# Fitting a nanobody to elongation factor 1-beta

An exposed patch of beta strands poses an awkward chemical problem: greasy side chains sit among charged ones, and any polar group that a binder covers must give up contact with water. The site here, on elongation factor 1-beta from *Sulfurisphaera tokodaii*, combined such a surface with both ends of the chain.

Target sequence: MTDVLVVVKVFPESDEVNLDNLYEEIGKKLPAGYKLVRKETEPIAYGLKALIAYVQMPENVEGGTDTLEEIINSIQGVSHAEVVGITRLGF

Starting nanobody (VHH): QLQLVESGGGLVQAGGSLRLSCTASGSAEMMGWFRQGPGKEREFVASIVIKIEFTYYVDSVKGRFTISRDNAKNTLYLQMNSLKSEDTAVYYCAARTNAFDPRWTHWGKGTRVTVSS

Structure prediction before any mutation:
């Protein structure tokens, strides 16, 4: 059994959303066995940036990444979150 | 194209340490170490996601083995500490060059590690 590294692009509702706080909120809401391991930011438009969150999770979770997307989309200040990459970490 | 050459294997006493090296002739998305013990199937040991330097280990080596990379030398390392007889194996360097292909498509010829009691 191996873990995967999931890359989630998180679009804030406005440029007033603090992405560091958003990242911290994501970490608080992750289920057991999930680990938030890295953040980056990416420009979207004039003054607006997306949060790029890297999440380590088990590969064989029922529903795949759906739970992760649902959790992140539920957070105040998130307009939309989408998985943009998945990489197997082991075998 | 991409070639992987391991070195650093040898005979070591239990409790000892050994560092393996793997020199790559090109770039990869991920690199890792696998091993095959006597009479066993090849198993995953450790990997690194090159871009973000994120490391991942099988539970049996966690805390004892450290995977690392020297970008300037294009060389992958496996530092093996607190070696046990069950670590005896041929160790293989492996690489994945395509982020969308889950297969480890490039392999070295291996380097033998023998841990004596």

Nothing was measured at the bench, so all structures and binding effects below are computed predictions. Residues are numbered sequentially along each chain, without an antibody scheme. Every swap was in the binder, and each mutant was built on and compared with the current lead, initially the starting nanobody.

## Y56F

Binder Tyr56 lay against target Asp3, Leu89 and Gly90 and hydrogen-bonded to the Asp3 backbone. Y56F was expected to leave binding about as it was, and was not kept.

Phe56 lost the hydrogen bond but touched the same residues, while binder Lys51 gained a salt bridge to target Glu40. The ring probably mattered more than its hydroxyl.

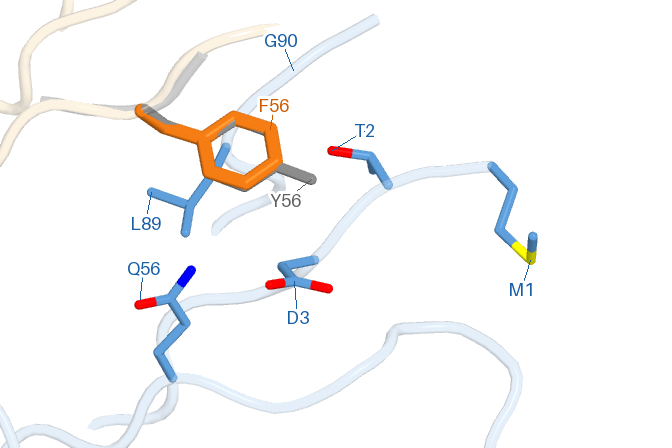
Y56F with the old side chain in gray, the new in orange, and target residues including Asp3, Leu89 and Gly90 in blue. In every panel, a dashed line is a polar contact in that particular model; only those that persist from model to model count as bonds in the text.

## Y56N

This swap put a small amide in place of the ring that covered target Asp3, Leu89 and Gly90. The mutant was modelled as a far weaker binder than the current lead.

No reliable binding arrangement emerged. Asparagine can hydrogen-bond, but presumably could not replace the ring's broad packing surface.

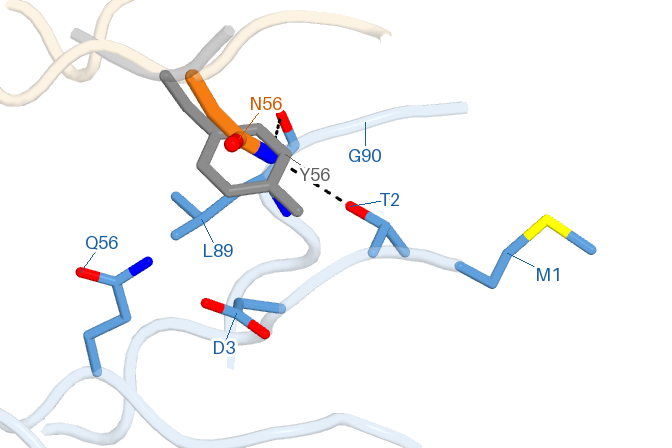
Y56N with target Asp3, Leu89 and Gly90.

## W104Y

Binder Trp104 hydrogen-bonded to the backbone of target Gly90. W104Y was predicted to be roughly neutral for binding, so tryptophan stayed.

Tyr104 leaned on target Phe91 instead, and binder Phe44 reached target Leu89. Binder Phe54 lost target Gln56, and binder Arg96 lost its bond to the target's Arg88 backbone. Gains and losses may have cancelled.

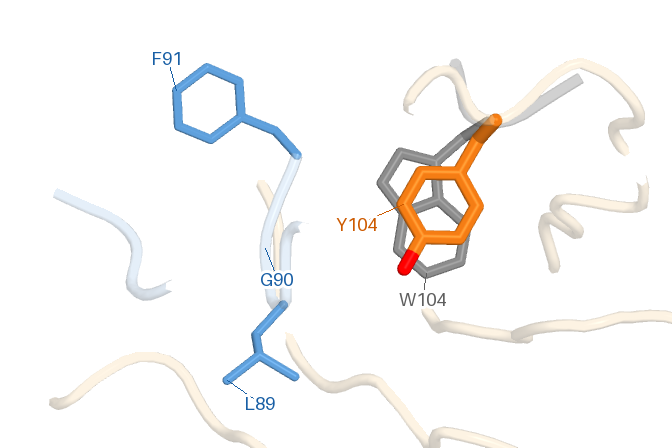
W104Y with target Leu89, Gly90 and Phe91.

## M30W

Binder Met30 rested on target Thr87 and Leu89. M30W was expected to weaken binding greatly.

The complex could not be modelled with confidence. A rigid indole was perhaps too bulky for a space that flexible methionine fitted.

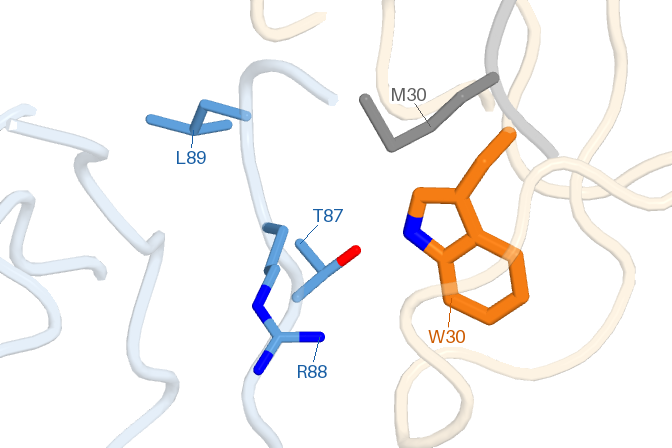
M30W with target Thr87, Arg88 and Leu89.

## I52N

Binder Ile52 sat against target Arg38 and Tyr54. As a variant of the current lead, I52N was a far weaker predicted binder.

Its placement was uncertain. An arginine's carbon stem and a tyrosine's ring both offer nonpolar surface, which an amide probably suited poorly.

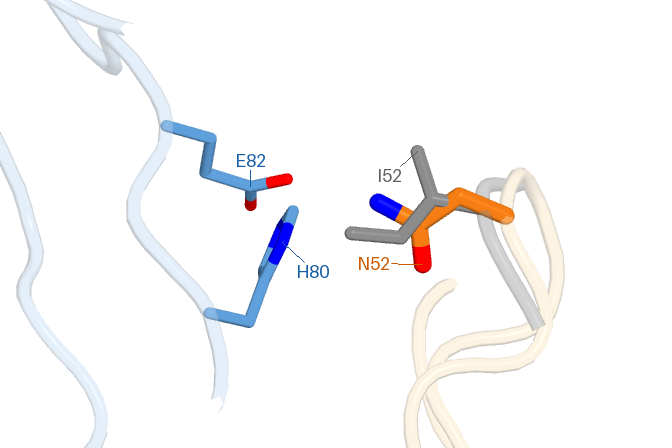
I52N with target His80 and Glu82, the old binder overlaid on the new pose.

## I52M

Methionine then replaced the same isoleucine beside target Arg38 and Tyr54. I52M was predicted to be about neutral for binding and was not carried forward.

Met52 kept both neighbors, added target Leu5 and hydrogen-bonded through its backbone to Arg38. Binder Phe54 also reached Leu5. Another greasy side chain apparently served, though extra contacts brought no clear gain.

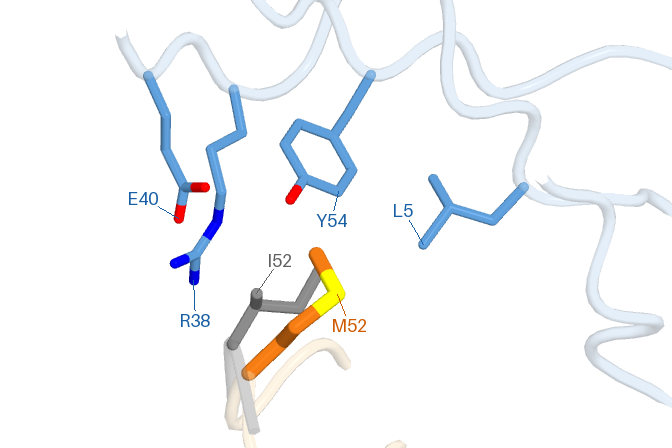
I52M with target Leu5, Arg38, Glu40 and Tyr54.

## Y56W

This swap enlarged binder Tyr56, which touched target Asp3, Leu89 and Gly90. Y56W was expected to weaken binding.

Trp56 hydrogen-bonded to target Thr2 and contacted Thr2, Asp3, Gln56 and Leu89, but lost Gly90 and the Asp3 backbone bond. Binder Lys51 again paired with target Glu40. Since phenylalanine had managed without that bond, the larger ring's fit was the likelier problem.

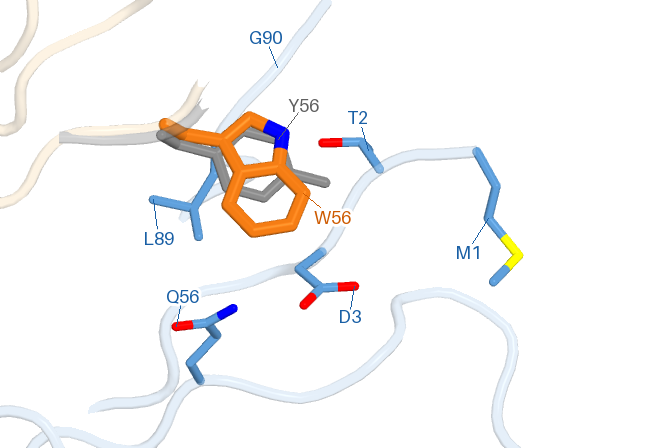
Y56W with target Thr2, Asp3, Gln56, Leu89 and Gly90.

## A28S, M30I and A99E

Binder Met30 touched target Thr87 and Leu89, whereas binder Ala28 and Ala99 had no lasting target contact. The triple mutant was modelled as about as effective a binder as the current lead, which stayed.

Ile30 only grazed target Thr87 and Arg88, and Glu99 brushed Thr87. Binder Phe54 and Tyr56 picked up target Leu5 and Thr2, respectively, possibly offsetting the looser packing.

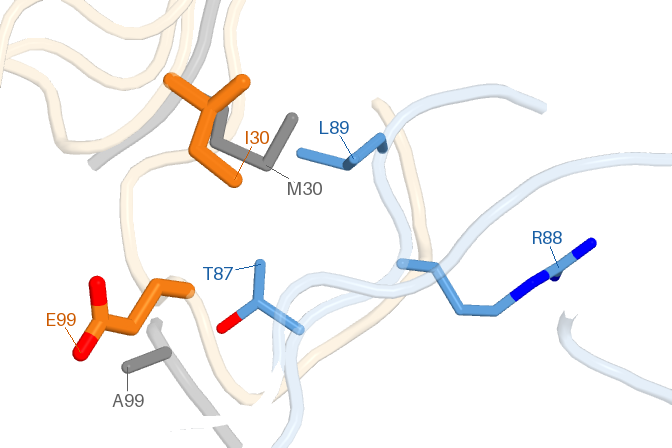
M30I and A99E with target Thr87, Arg88 and Leu89.

## I52Q

Glutamine replaced binder Ile52 against target Arg38 and Tyr54. The swap was predicted to be highly detrimental to binding.

No trustworthy pose resulted. Glutamine is close in size to the tolerated methionine, so polarity was a better explanation than length.

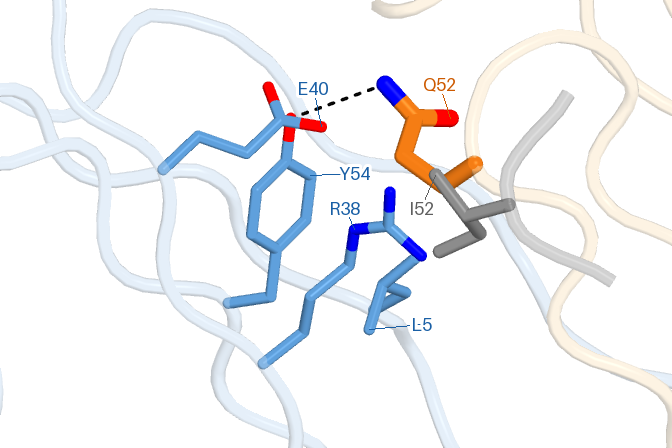
I52Q with target Leu5, Arg38, Glu40 and Tyr54.

## M30D

This swap put a carboxylate where binder Met30 met target Thr87 and Leu89. M30D was expected to weaken binding sharply.

The binder had no convincing placement. Short, charged aspartate was probably costly to dehydrate beside a leucine and offered little packing in return.

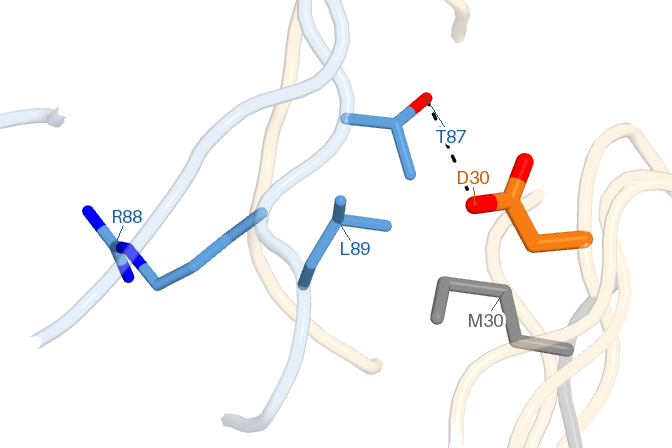
M30D with target Thr87, Arg88 and Leu89.

## A28S

Binder Ala28, which made no consistent target contact, was now swapped alone. A28S was computed to bind about as well as the current lead and was set aside.

Ser28 likewise stayed off the target, so its hydroxyl had no evident partner there.

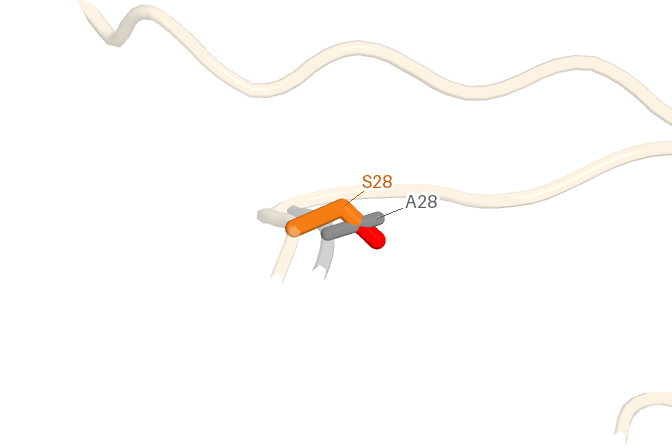
A28S, with no target residue near enough to draw.

## S47M, F54V and Y56I

Binder Ser47 hydrogen-bonded to the target's Leu89 backbone. Binder Phe54 covered target Val37, Gln56 and Leu89, and binder Tyr56 met target Asp3, Leu89 and Gly90. Together, the swaps were predicted to be severely detrimental to binding.

The pose was too uncertain to read. Removing two rings and a hydroxyl plausibly dismantled the cradle around Leu89, but no single swap could be blamed.

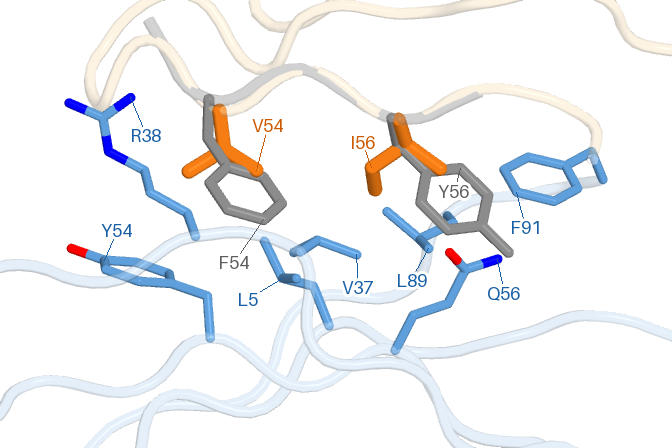
Y56I and F54V with target Val37, Gln56 and Leu89, the old binder overlaid on the new pose.

## K51R, T97V and T105G

In the current lead, binder Lys51, Thr97 and Thr105 all lacked steady target contacts. The combination was expected to improve binding, and it became the current lead.

Arg51 formed a salt bridge with target Glu40 and a hydrogen bond to target Tyr54, while Val97 and Gly105 remained out of contact. Binder Phe44 gained target Leu89, and binder Phe100 gained target Gly85 and Ile86. Arginine's broad guanidinium can serve two partners, an attractive explanation, but the other swaps may have helped by repositioning the Phe100 loop.

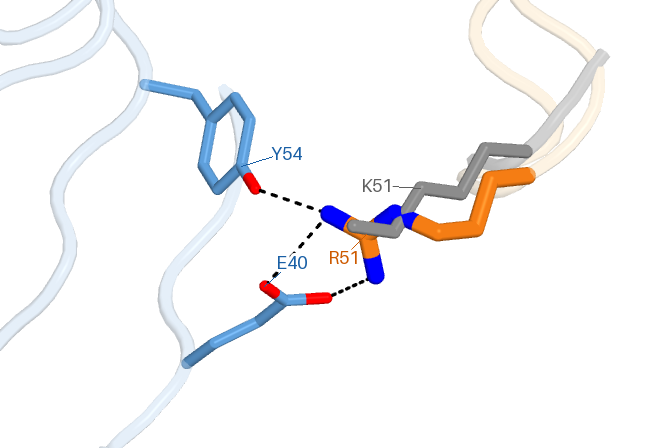
K51R with target Glu40 and Tyr54.

## Y56N on the Arg51 background

Binder Tyr56 still touched target Asp3, Leu89 and Gly90 and bonded to the Asp3 backbone. As a variant of this lead, Y56N was a far weaker predicted binder.

Again no dependable complex emerged, suggesting that the new contacts elsewhere could not substitute for the ring.

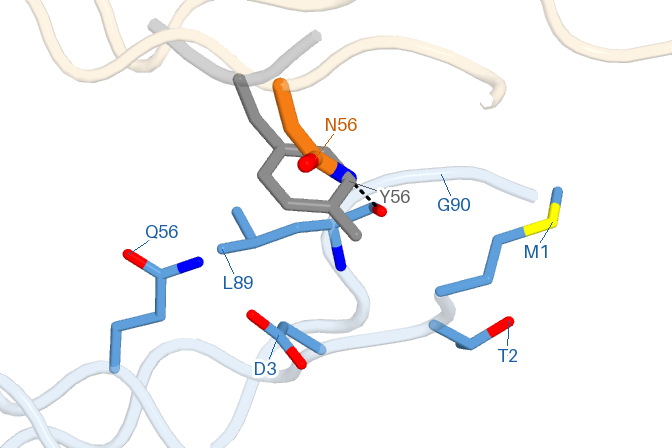
Y56N with target Asp3, Leu89 and Gly90.

## I52V, F100Y and W104F

Binder Ile52 touched target Arg38 and Tyr54, and binder Phe100 lay along target Gly85, Ile86 and Thr87. Binder Trp104 bonded to the target's Gly90 backbone and rested on its Phe91. These swaps were predicted to be strongly detrimental to binding.

Val52 kept its neighbors and bonded through its backbone to Arg38. Tyr100 lost steady contact, Phe104 merely skimmed Gly90, and binder Arg96 lost its bond to target Arg88. Phenylalanine lacks tryptophan's NH donor, and the losses pointed toward the aromatic swaps, though neither was isolated.

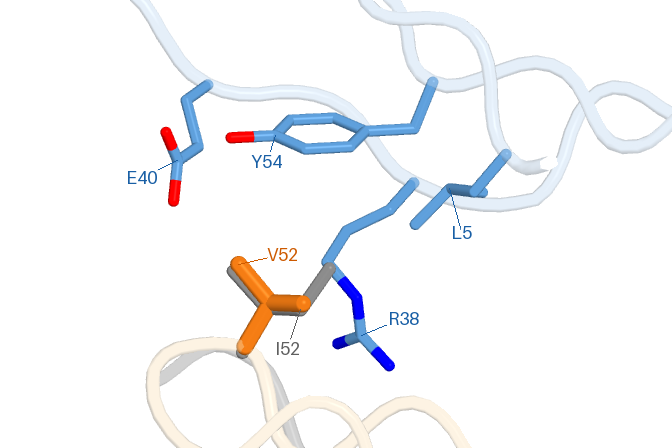
I52V with target Leu5, Arg38, Glu40 and Tyr54.

## V97L

Binder Val97, in the loop carrying Phe100, had no regular target partner. V97L was expected to improve binding, and this mutant became the current lead.

Leu97 had no such partner either. Binder Met30 gained contact with target Thr87 as binder Phe100 lost it. That exchange did not explain the gain, though the loop may have settled differently.

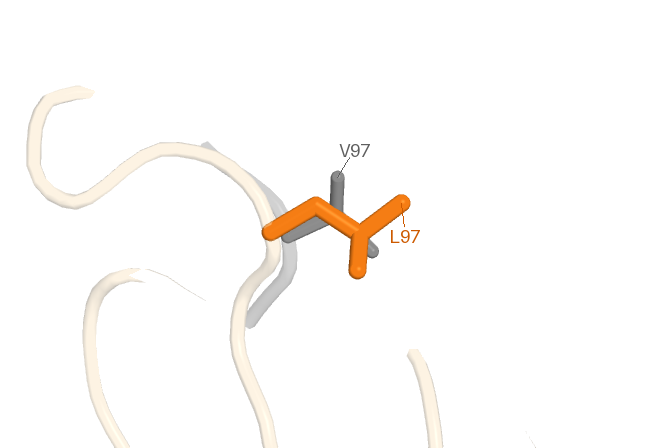
V97L, with no target residue near enough to draw.

## M30I, R51K and A99E

Binder Met30 touched target Thr87 and Leu89, and binder Ala99 grazed target Ile86 and Thr87. Binder Arg51 engaged target Glu40 and Tyr54, close to the like charge of Arg38. The mutant was modelled as a weaker binder than the current lead.

Lys51 made no lasting contact, Ile30 only brushed target Thr87 and Arg88, and Glu99 scarcely reached Thr87. Binder Phe44 lost target Phe91, and binder Phe100 lost target Gly85. M30I and A99E had been tolerated earlier, making arginine's removal the main suspect, although the background differed.

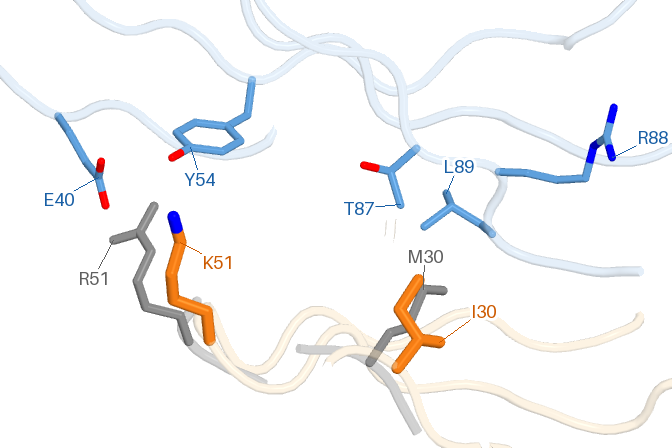
M30I and R51K with target Glu40, Tyr54, Thr87 and Leu89.

## F54L

Binder Phe54 spanned target Leu5, Val37, Gln56 and Leu89. F54L was predicted to be detrimental to binding.

Leu54 kept the greasy neighbors but lost Gln56, and binder Met30 lost target Thr87. Hydrophobicity alone seemed insufficient without the ring's reach and flat face.

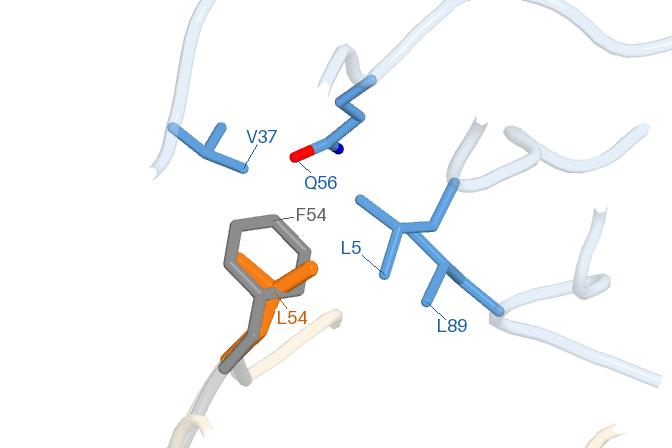
F54L with target Leu5, Val37, Gln56 and Leu89.

## A28S on the Leu97 background

Binder Ala28 still had no persistent target contact. Here A28S was expected to improve binding, and it was kept.

Ser28 stayed off the target too, but binder Arg96 gained a hydrogen bond to the target's Gly90 backbone. Because this swap had been neutral before, its effect was probably indirect and dependent on the intervening changes.

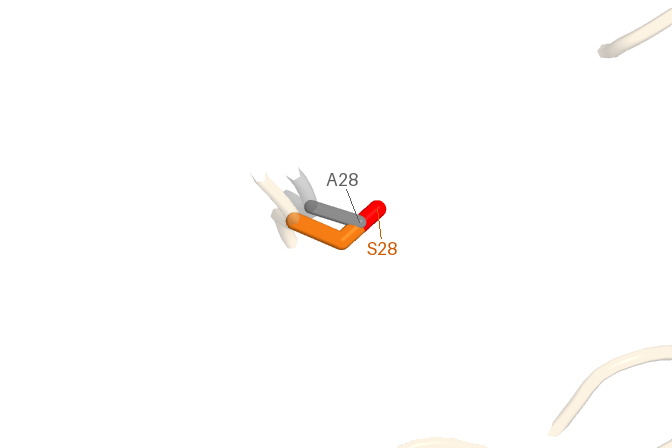
A28S, with no target residue close enough to show.

## The resulting design

That mutant was the overall best, carrying A28S, K51R, T97L and T105G, and was predicted to bind far better than the starting nanobody.

Final sequence: QLQLVESGGGLVQAGGSLRLSCTASGSSEMMGWFRQGPGKEREFVASIVIRIEFTYYVDSVKGRFTISRDNAKNTLYLQMNSLKSEDTAVYYCAARLNAFDPRWGHWGKGTRVTVSS

Its confidently modelled interface also had binder Phe34 against target Phe91, binder Phe100 reaching target Val7, and the backbone of binder Ala99 hydrogen-bonded to target Thr87.

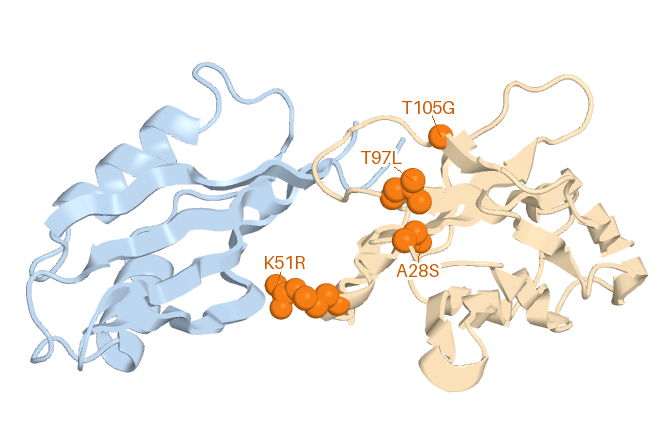
The final complex, with the target pale blue, the binder pale orange and side chains that differ from the start as orange spheres.

## What this target wants from a binder

The predictions favored nonpolar packing around the target's Leu89 to Phe91 tail, with binder Ser47, Arg96 and Trp104 hydrogen-bonding to the target backbone from Arg88 to Gly90. On the binder, they preferred phenylalanine to leucine at 54, tyrosine or phenylalanine at 56, isoleucine or methionine at 52, and methionine at 30. Tyrosine was tolerated at 104, and Phe100 covered target Gly85 and Ile86.

The best predicted designs also set Arg51 against target Glu40 and Tyr54, although its contribution was never isolated. Leu97 and, in that background, Ser28 helped without steady target contact.

The predictions argued against amides at binder position 52, asparagine or tryptophan at 56, aspartate or tryptophan at 30, and stripping several contacts from target Leu89 at once.